User: What surface does this nanobody cover on its target, a DUF4142 domain-containing protein from Comamonadaceae?
Target: MQKTFIALALFTATGLAFAAVDKADQKFMEKAAGGNMAEVEVGKMVEGKAQDASVKAFGSTLVKDHSAANDELKALASSKGVTLPSSLPRDEQKKVDKLNKSKHFEKDFVKDSVKDHKKDIKEFEKASKDAKDPDVKAWATKTLPTLQAHLQTAEGLEKDVKGK
Starting nanobody: QVQLQESGGGSVQAGGSLTLSCAASGYTGLVIVMGWFRQAPGKENEGVAAINYDGSRITYADSVKGRFTISRDNAKDTVYLRMNSLKPEDTAIYYCASLILSVTTLRKEVYWGQGTQVTVSS

The two are predicted to dock like this:
Amino acid sequence: MQKTFIALALFTATGLAFAAVDKADQKFMEKAAGGNMAEVEVGKMVEGKAQDASVKAFGSTLVKDHSAANDELKALASSKGVTLPSSLPRDEQKKVDKLNKSKHFEKDFVKDSVKDHKKDIKEFEKASKDAKDPDVKAWATKTLPTLQAHLQTAEGLEKDVKGK
Amino acid sequence: QVQLQESGGGSVQAGGSLTLSCAASGYTGLVIVMGWFRQAPGKENEGVAAINYDGSRITYADSVKGRFTISRDNAKDTVYLRMNSLKPEDTAIYYCASLILSVTTLRKEVYWGQGTQVTVSS
Repeated sequence: MQKTFIALALFTATGLAFAAVDKADQKFMEKAAGGNMAEVEVGKMVEGKAQDASVKAFGSTLVKDHSAANDELKALASSKGVTLPSSLPRDEQKKVDKLNKSKHFEKDFVKDSVKDHKKDIKEFEKASKDAKDPDVKAWATKTLPTLQAHLQTAEGLEKDVKGK
Repeated sequence: QVQLQESGGGSVQAGGSLTLSCAASGYTGLVIVMGWFRQAPGKENEGVAAINYDGSRITYADSVKGRFTISRDNAKDTVYLRMNSLKPEDTAIYYCASLILSVTTLRKEVYWGQGTQVTVSS
């Protein structure tokens, strides 16, 4: 009550943003949502198809972490009046389908994961520095260490899979 | 359940220093802003300092500018208030508060700690 009222005044001055975000920030959010959905789909596929225990465990990590990140992104988008994709975008669906048909499923998954996380890290690094909306910028900053941990895991697995 | 745990309060002589800590846990969502508020005996609760998640936006009450510094360590979900050049007028219960964007309600909600006493003697 009284504390909430006082907190609103100080917190408003500190960084609450208006609902509208610029086009570059919107595109980052839309692309991140599609990527999260793809990683969750791939992670579930890996849980079901992978034979190697470490690869299977990494798939589960991707499901957990990208689901949590996408829940945060959905809440952020709602607070900003941004519409996110409600289903997996076609380009992401094509990548998931190609992986599902792979004759070298585990090798291709790990290779794709290294490539995709390197690309995502570059995009999140840019957003963490250049996003105009302070909440979008903060979310990119928060999420970046998770993506970096995924890349480290994927690179370790890539070395192991290639040596077989 | 969201918990904000303050620590670092105590008694000091005027001119002394204290550092308060507040660790956040048990939330699902985005911590947008964390801040410190205080309530002196017989006075209304007032804002002291606040910081957004990446530290790019910081606000201080005029009465503490130049003496207090707010910072955060996101790896520990912890915010700090370093209080230098303390005055008897700084005597209060200090409360941590956090503005969290909930993934469940999709709303920004304010959470409060239980408070920590700071006493500054003449």

Expert: It covers the target's hydrophobic N-terminal stretch around Phe11 and two helical patches, around Ala75 and Trp139. Numbering is sequential along each chain, with no antibody scheme. Every structure and effect on binding here is computed, not measured. Each step mutates the parent, the best nanobody so far.

User: Suppose we put isoleucine in place of Leu30 and glycine in place of Val33. Is that an upgrade?

Expert: No, a predicted downgrade. In CDR1, Ile30 keeps target Glu72 and Trp139 but loses Lys142. Val33 rests against target Phe11 and Thr14, and glycine, lacking a side chain, probably leaves a gap.

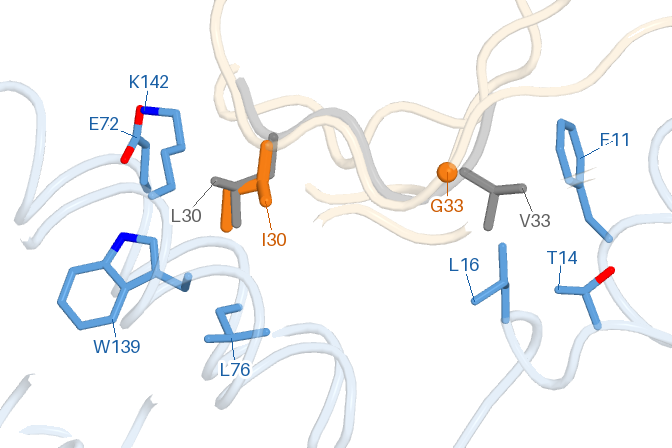
Ile30 and Gly33 near target Phe11, Thr14 and Trp139, with old side chains gray, new ones orange and target residues blue. Here and below, any dashes link polar atoms that lie close in one sampled model; the text goes by what most predictions agree on, which may be fewer bonds.

User: What's the verdict on isoleucine in place of Leu30, serine in place of Asn52 and glutamate in place of Arg57?

Expert: Indifferent: no real predicted change. Ile30 trades target Lys142 for Ala138, and the binder's Gly29 backbone hydrogen-bonds to Lys142. In CDR2, Ser52 gives up only faint contacts, while Glu57 loosens from target Thr14. Gains and losses may cancel.

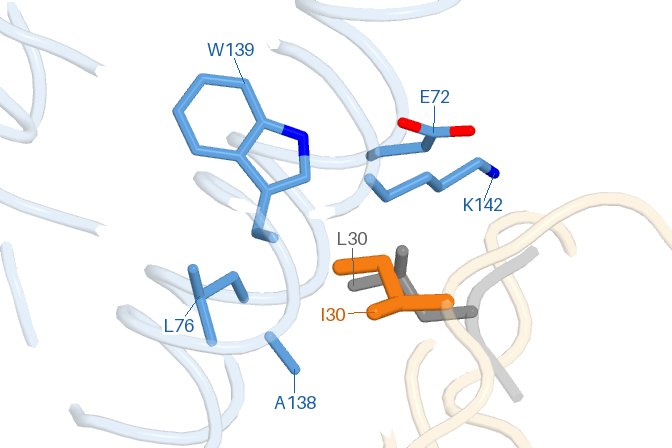
Ile30 with target Glu72, Ala138, Trp139 and Lys142.

User: With proline in place of Val33 and arginine in place of Leu99, is binding better, worse or the same?

Expert: Far worse, as predicted, with no reliable placement. Val33 and CDR3's Leu99 both meet target Phe11 in the parent. Proline may distort the backbone there, but the mutations aren't separated.

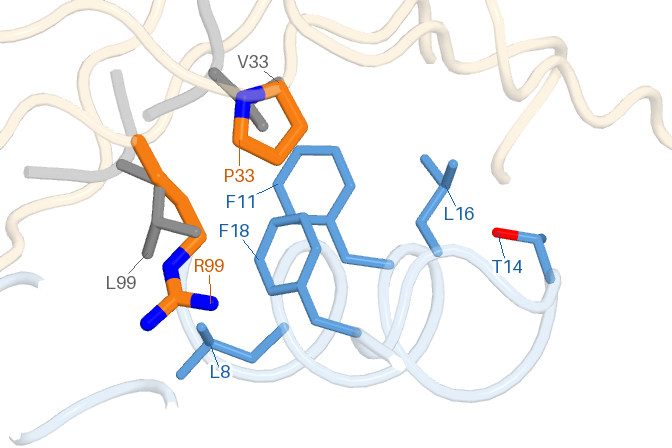
Pro33 and Arg99 near target Phe11, Thr14 and Leu16.

User: Would that pair plus isoleucine in place of Leu30 upgrade the parent?

Expert: No, a large predicted downgrade. The complex remains uncertain, so changing the residue facing target Trp139 offers no rescue.

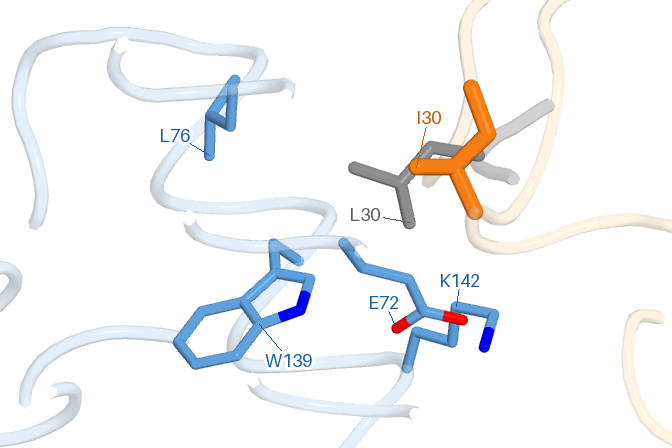
Ile30, laid onto the parent's pose, near target Glu72 and Trp139.

User: What about tyrosine in place of Leu30, leucine in place of Ser102 and threonine in place of Leu106?

Expert: Unfavorable: much weaker predicted binding, without a trustworthy pose. Tyrosine may crowd Leu30's spot among target Glu72, Trp139 and Lys142. The CDR3 mutations both alter residues beside target Ala75.

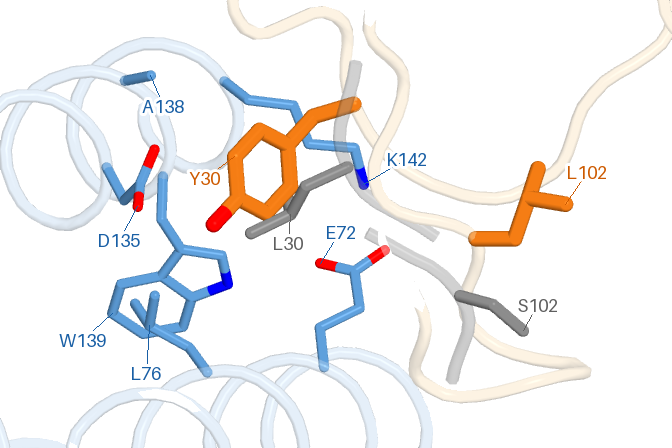
Tyr30 and Leu102 with target Glu72, Trp139 and Lys142.

User: How does tyrosine in place of Leu30 compare when paired with valine in place of Asp54?

Expert: Far worse than the parent in prediction, with no settled arrangement. Asp54 only grazes the target, so suspicion falls on the recurring tyrosine, though it never appears alone.

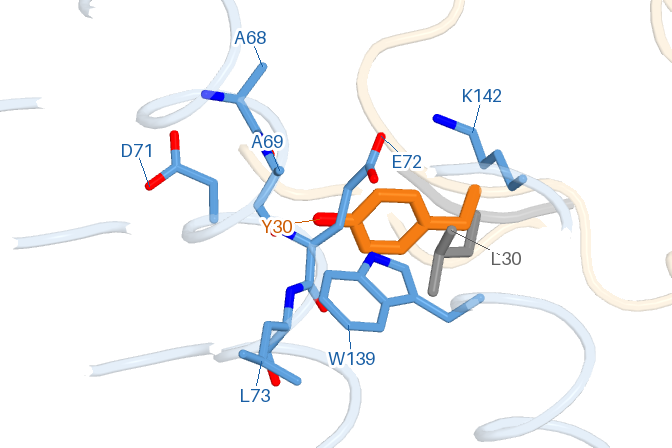
Tyr30, laid onto the parent's pose, near target Glu72, Trp139 and Lys142.

User: Is leucine in place of Tyr53, with valine in place of Leu101, an upgrade?

Expert: No, a modelled downgrade. Leu53 keeps target Ala138 and Lys142 and adds Trp139. Val101 holds Ala75 but loses Leu76 and Ser79, suggesting it is too short for that target helix.

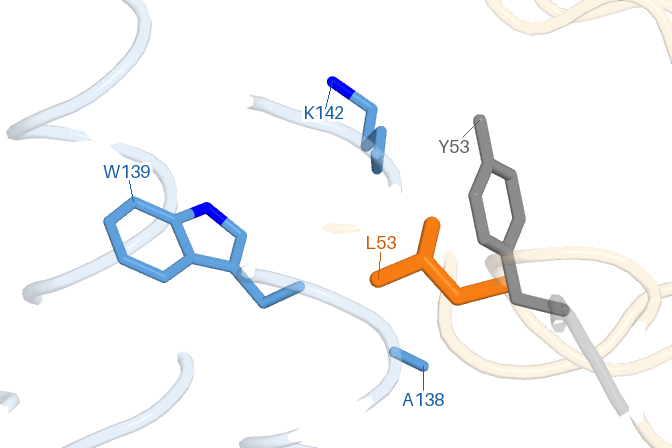
Leu53 with target Ala138, Trp139 and Lys142.

User: What's the verdict on glutamine in place of Ala97, tryptophan in place of Ser98 and proline in place of Leu106?

Expert: Strongly unfavorable in prediction, leaving the docking unresolved. Larger residues may crowd the base of CDR3 near target Phe11, and proline may bend the loop where Leu106 meets target Ala75 and Ser78.

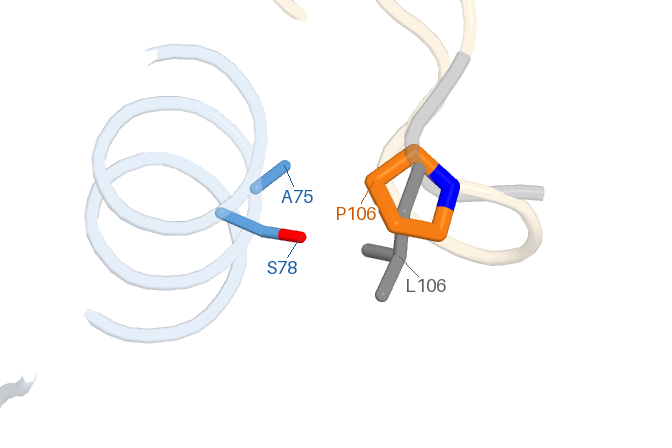
Pro106 near target Ala75 and Ser78.

User: Better, worse or the same with isoleucine in place of Val31, arginine in place of Leu99 and isoleucine in place of Val110?

Expert: Better, by prediction, making this the parent. Arg99 lies against target Phe11 and Ala13 and hydrogen-bonds to Phe11's backbone, so its long stem and polar tip both seem useful. Ile110 keeps Phe11 but loses Ala7, and position 31 still has no steady contact. The pose shifts too, blurring the credit, but arginine's success here points to proline as the earlier problem.

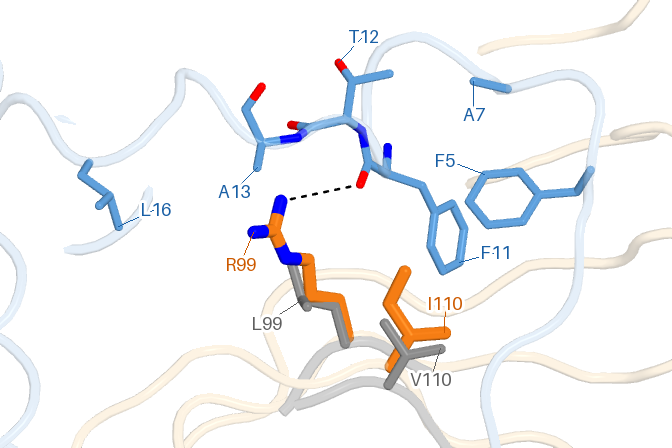
Arg99 and Ile110 with target Ala7, Phe11 and Ala13.

User: Would glutamine in place of Arg57, leucine in place of Arg99 and arginine in place of Ser102 be an upgrade?

Expert: No, a computed downgrade. Leu99 keeps target Phe11 but loses the hydrogen bond and Ala13, while Gln57 loses target Pro134. Position 102 still only brushes Ala75. This supports Arg99 without isolating it.

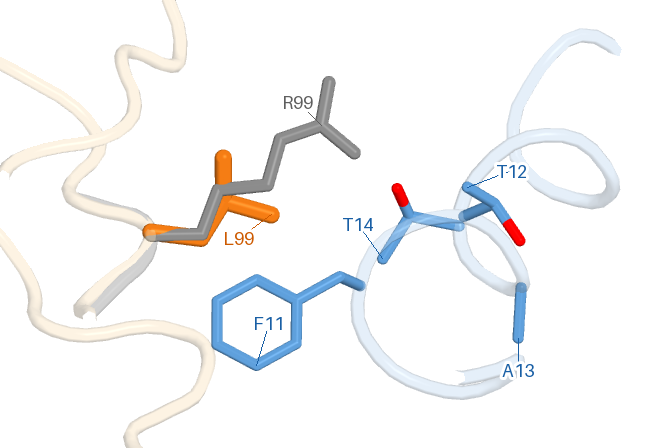
Leu99 near target Phe11 and Ala13.

User: Your verdict on proline in place of Gly29, arginine in place of Tyr53 and asparagine in place of Asp54?

Expert: Unfavorable: far weaker predicted binding and no dependable placement. Proline could disturb Gly29's backbone hydrogen bond to target Lys142, and arginine brings positive charge toward that same lysine, where Tyr53's ring sits.

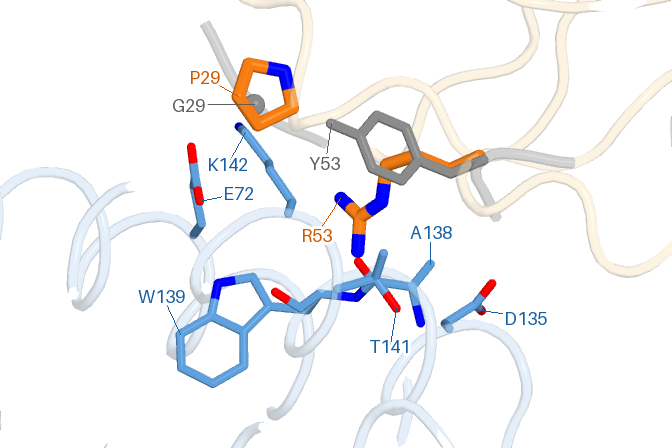
Arg53 and Pro29, laid onto the parent's pose, near target Ala138, Thr141 and Lys142.

User: How does binding compare with isoleucine in place of Leu30, leucine in place of Ile32 and arginine in place of Met34?

Expert: It is predicted to be better, and all three carry forward. Ile30 keeps target Trp139 and exchanges Lys142 for Glu72. Position 32 still meets target Asp135, and position 34 stays marginal near Phe11. These small differences don't clearly explain the gain.

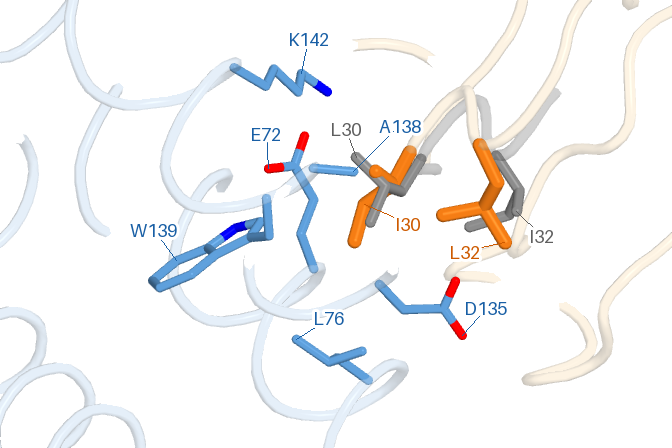
Ile30 and Leu32 with target Glu72, Asp135 and Trp139.

User: Suppose we use arginine in place of Gly29, isoleucine in place of Arg57 and tryptophan in place of Ile110. An upgrade?

Expert: No, a steep predicted downgrade, with the complex left uncertain. The original residues meet target Lys142, Leu10 and Phe11, respectively. Arginine may restrict the loop or tryptophan may crowd Phe11.

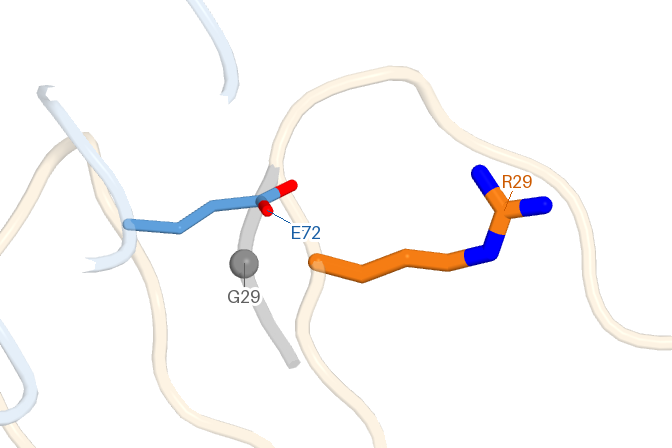
Arg29, laid onto the parent's pose, near target Glu72.

User: What's the verdict on threonine in place of Gly35 and methionine in place of Leu106?

Expert: Unfavorable: much weaker modelled binding. Thr35 presses on target Phe11 and Met106 adds target Lys74, but binder Ala50 loses Phe11 and Arg57 loses Leu10. Threonine may displace the N-terminal stretch, though the contacts hardly explain so large a drop.

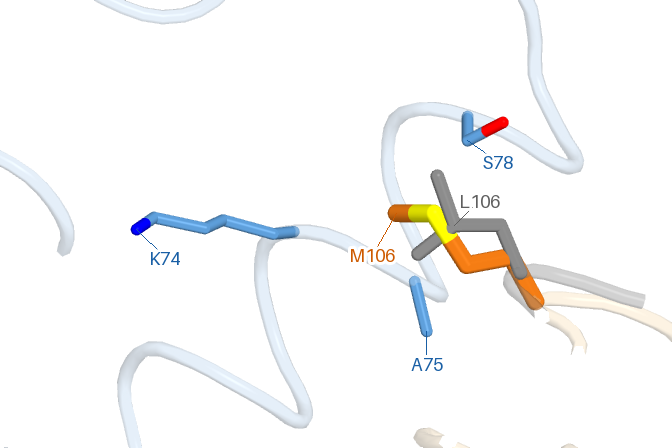
Met106 with target Lys74, Ala75 and Ser78.

User: Better, worse or the same with tyrosine in place of Leu32, methionine in place of Val33 and tyrosine in place of Ser102?

Expert: Far worse in prediction, with no credible pose. All three add bulk, perhaps too much where Leu32 meets target Asp135 and Val33 meets Leu10 and Phe11.

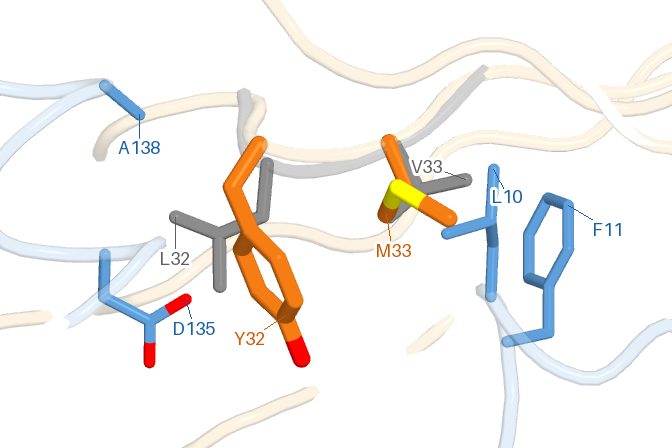
Tyr32 and Met33, laid onto the parent's pose, near target Leu10, Phe11 and Asp135.

User: Would glycine in place of Asn52 and glutamine in place of Leu106 be an upgrade?

Expert: Yes, a predicted upgrade, and both are kept. Gln106 retains target Ala75, and its amide adds a hydrogen bond to Ser78. That plausibly helps, although Gly52, still only skimming target Leu10, may contribute.

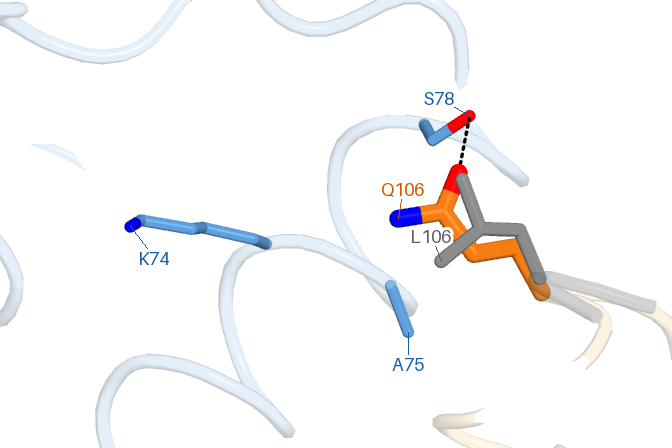
Gln106 with target Lys74, Ala75 and Ser78.

User: Which design is best overall?

Expert: That one, predicted to bind far better than the start, with a confidently modelled interface. It carries Ile30, Ile31, Leu32, Arg34, Gly52, Arg99, Gln106 and Ile110.
Final nanobody: QVQLQESGGGSVQAGGSLTLSCAASGYTGIILVRGWFRQAPGKENEGVAAIGYDGSRITYADSVKGRFTISRDNAKDTVYLRMNSLKPEDTAIYYCASRILSVTTQRKEIYWGQGTQVTVSS

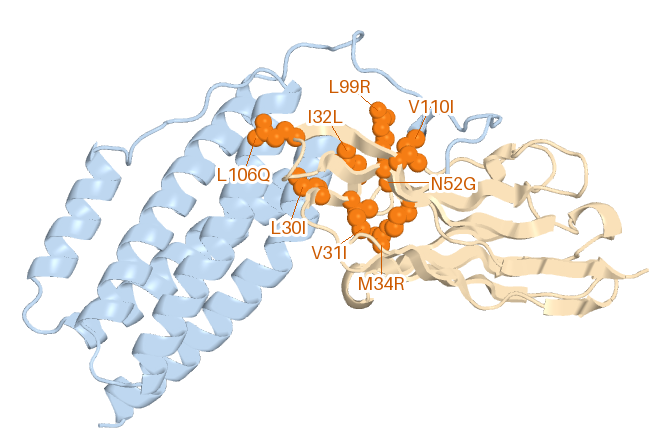
The final complex, target pale blue and binder pale orange, with side chains that differ from the start as orange spheres.

User: What does this target want from a binder?

Expert: The predictions favor a largely nonpolar cradle for target Phe11, built from binder Val33, Phe37, Ala50, Ala97 and Ile110, with glycine at 35. Arginine suits 99, though its hydrogen bond isn't evident in the final model. Framework residues Asn45 and Gly47 hold target Ile6 backbone to backbone.

Around target Trp139, they favor medium aliphatic side chains at binder positions 30 and 32, Tyr53's ring, and Gly29 bonding to Lys142. Along the target's Ala75 helix, they favor leucine's reach at 101 and a polar glutamine at 106 for Ser78.

Since mutations come in groups, the warnings are tentative: avoid proline at binder positions 29, 33 and 106, tyrosine at 30 or 32, shortening 33 or 101, and substantial extra bulk around target Phe11.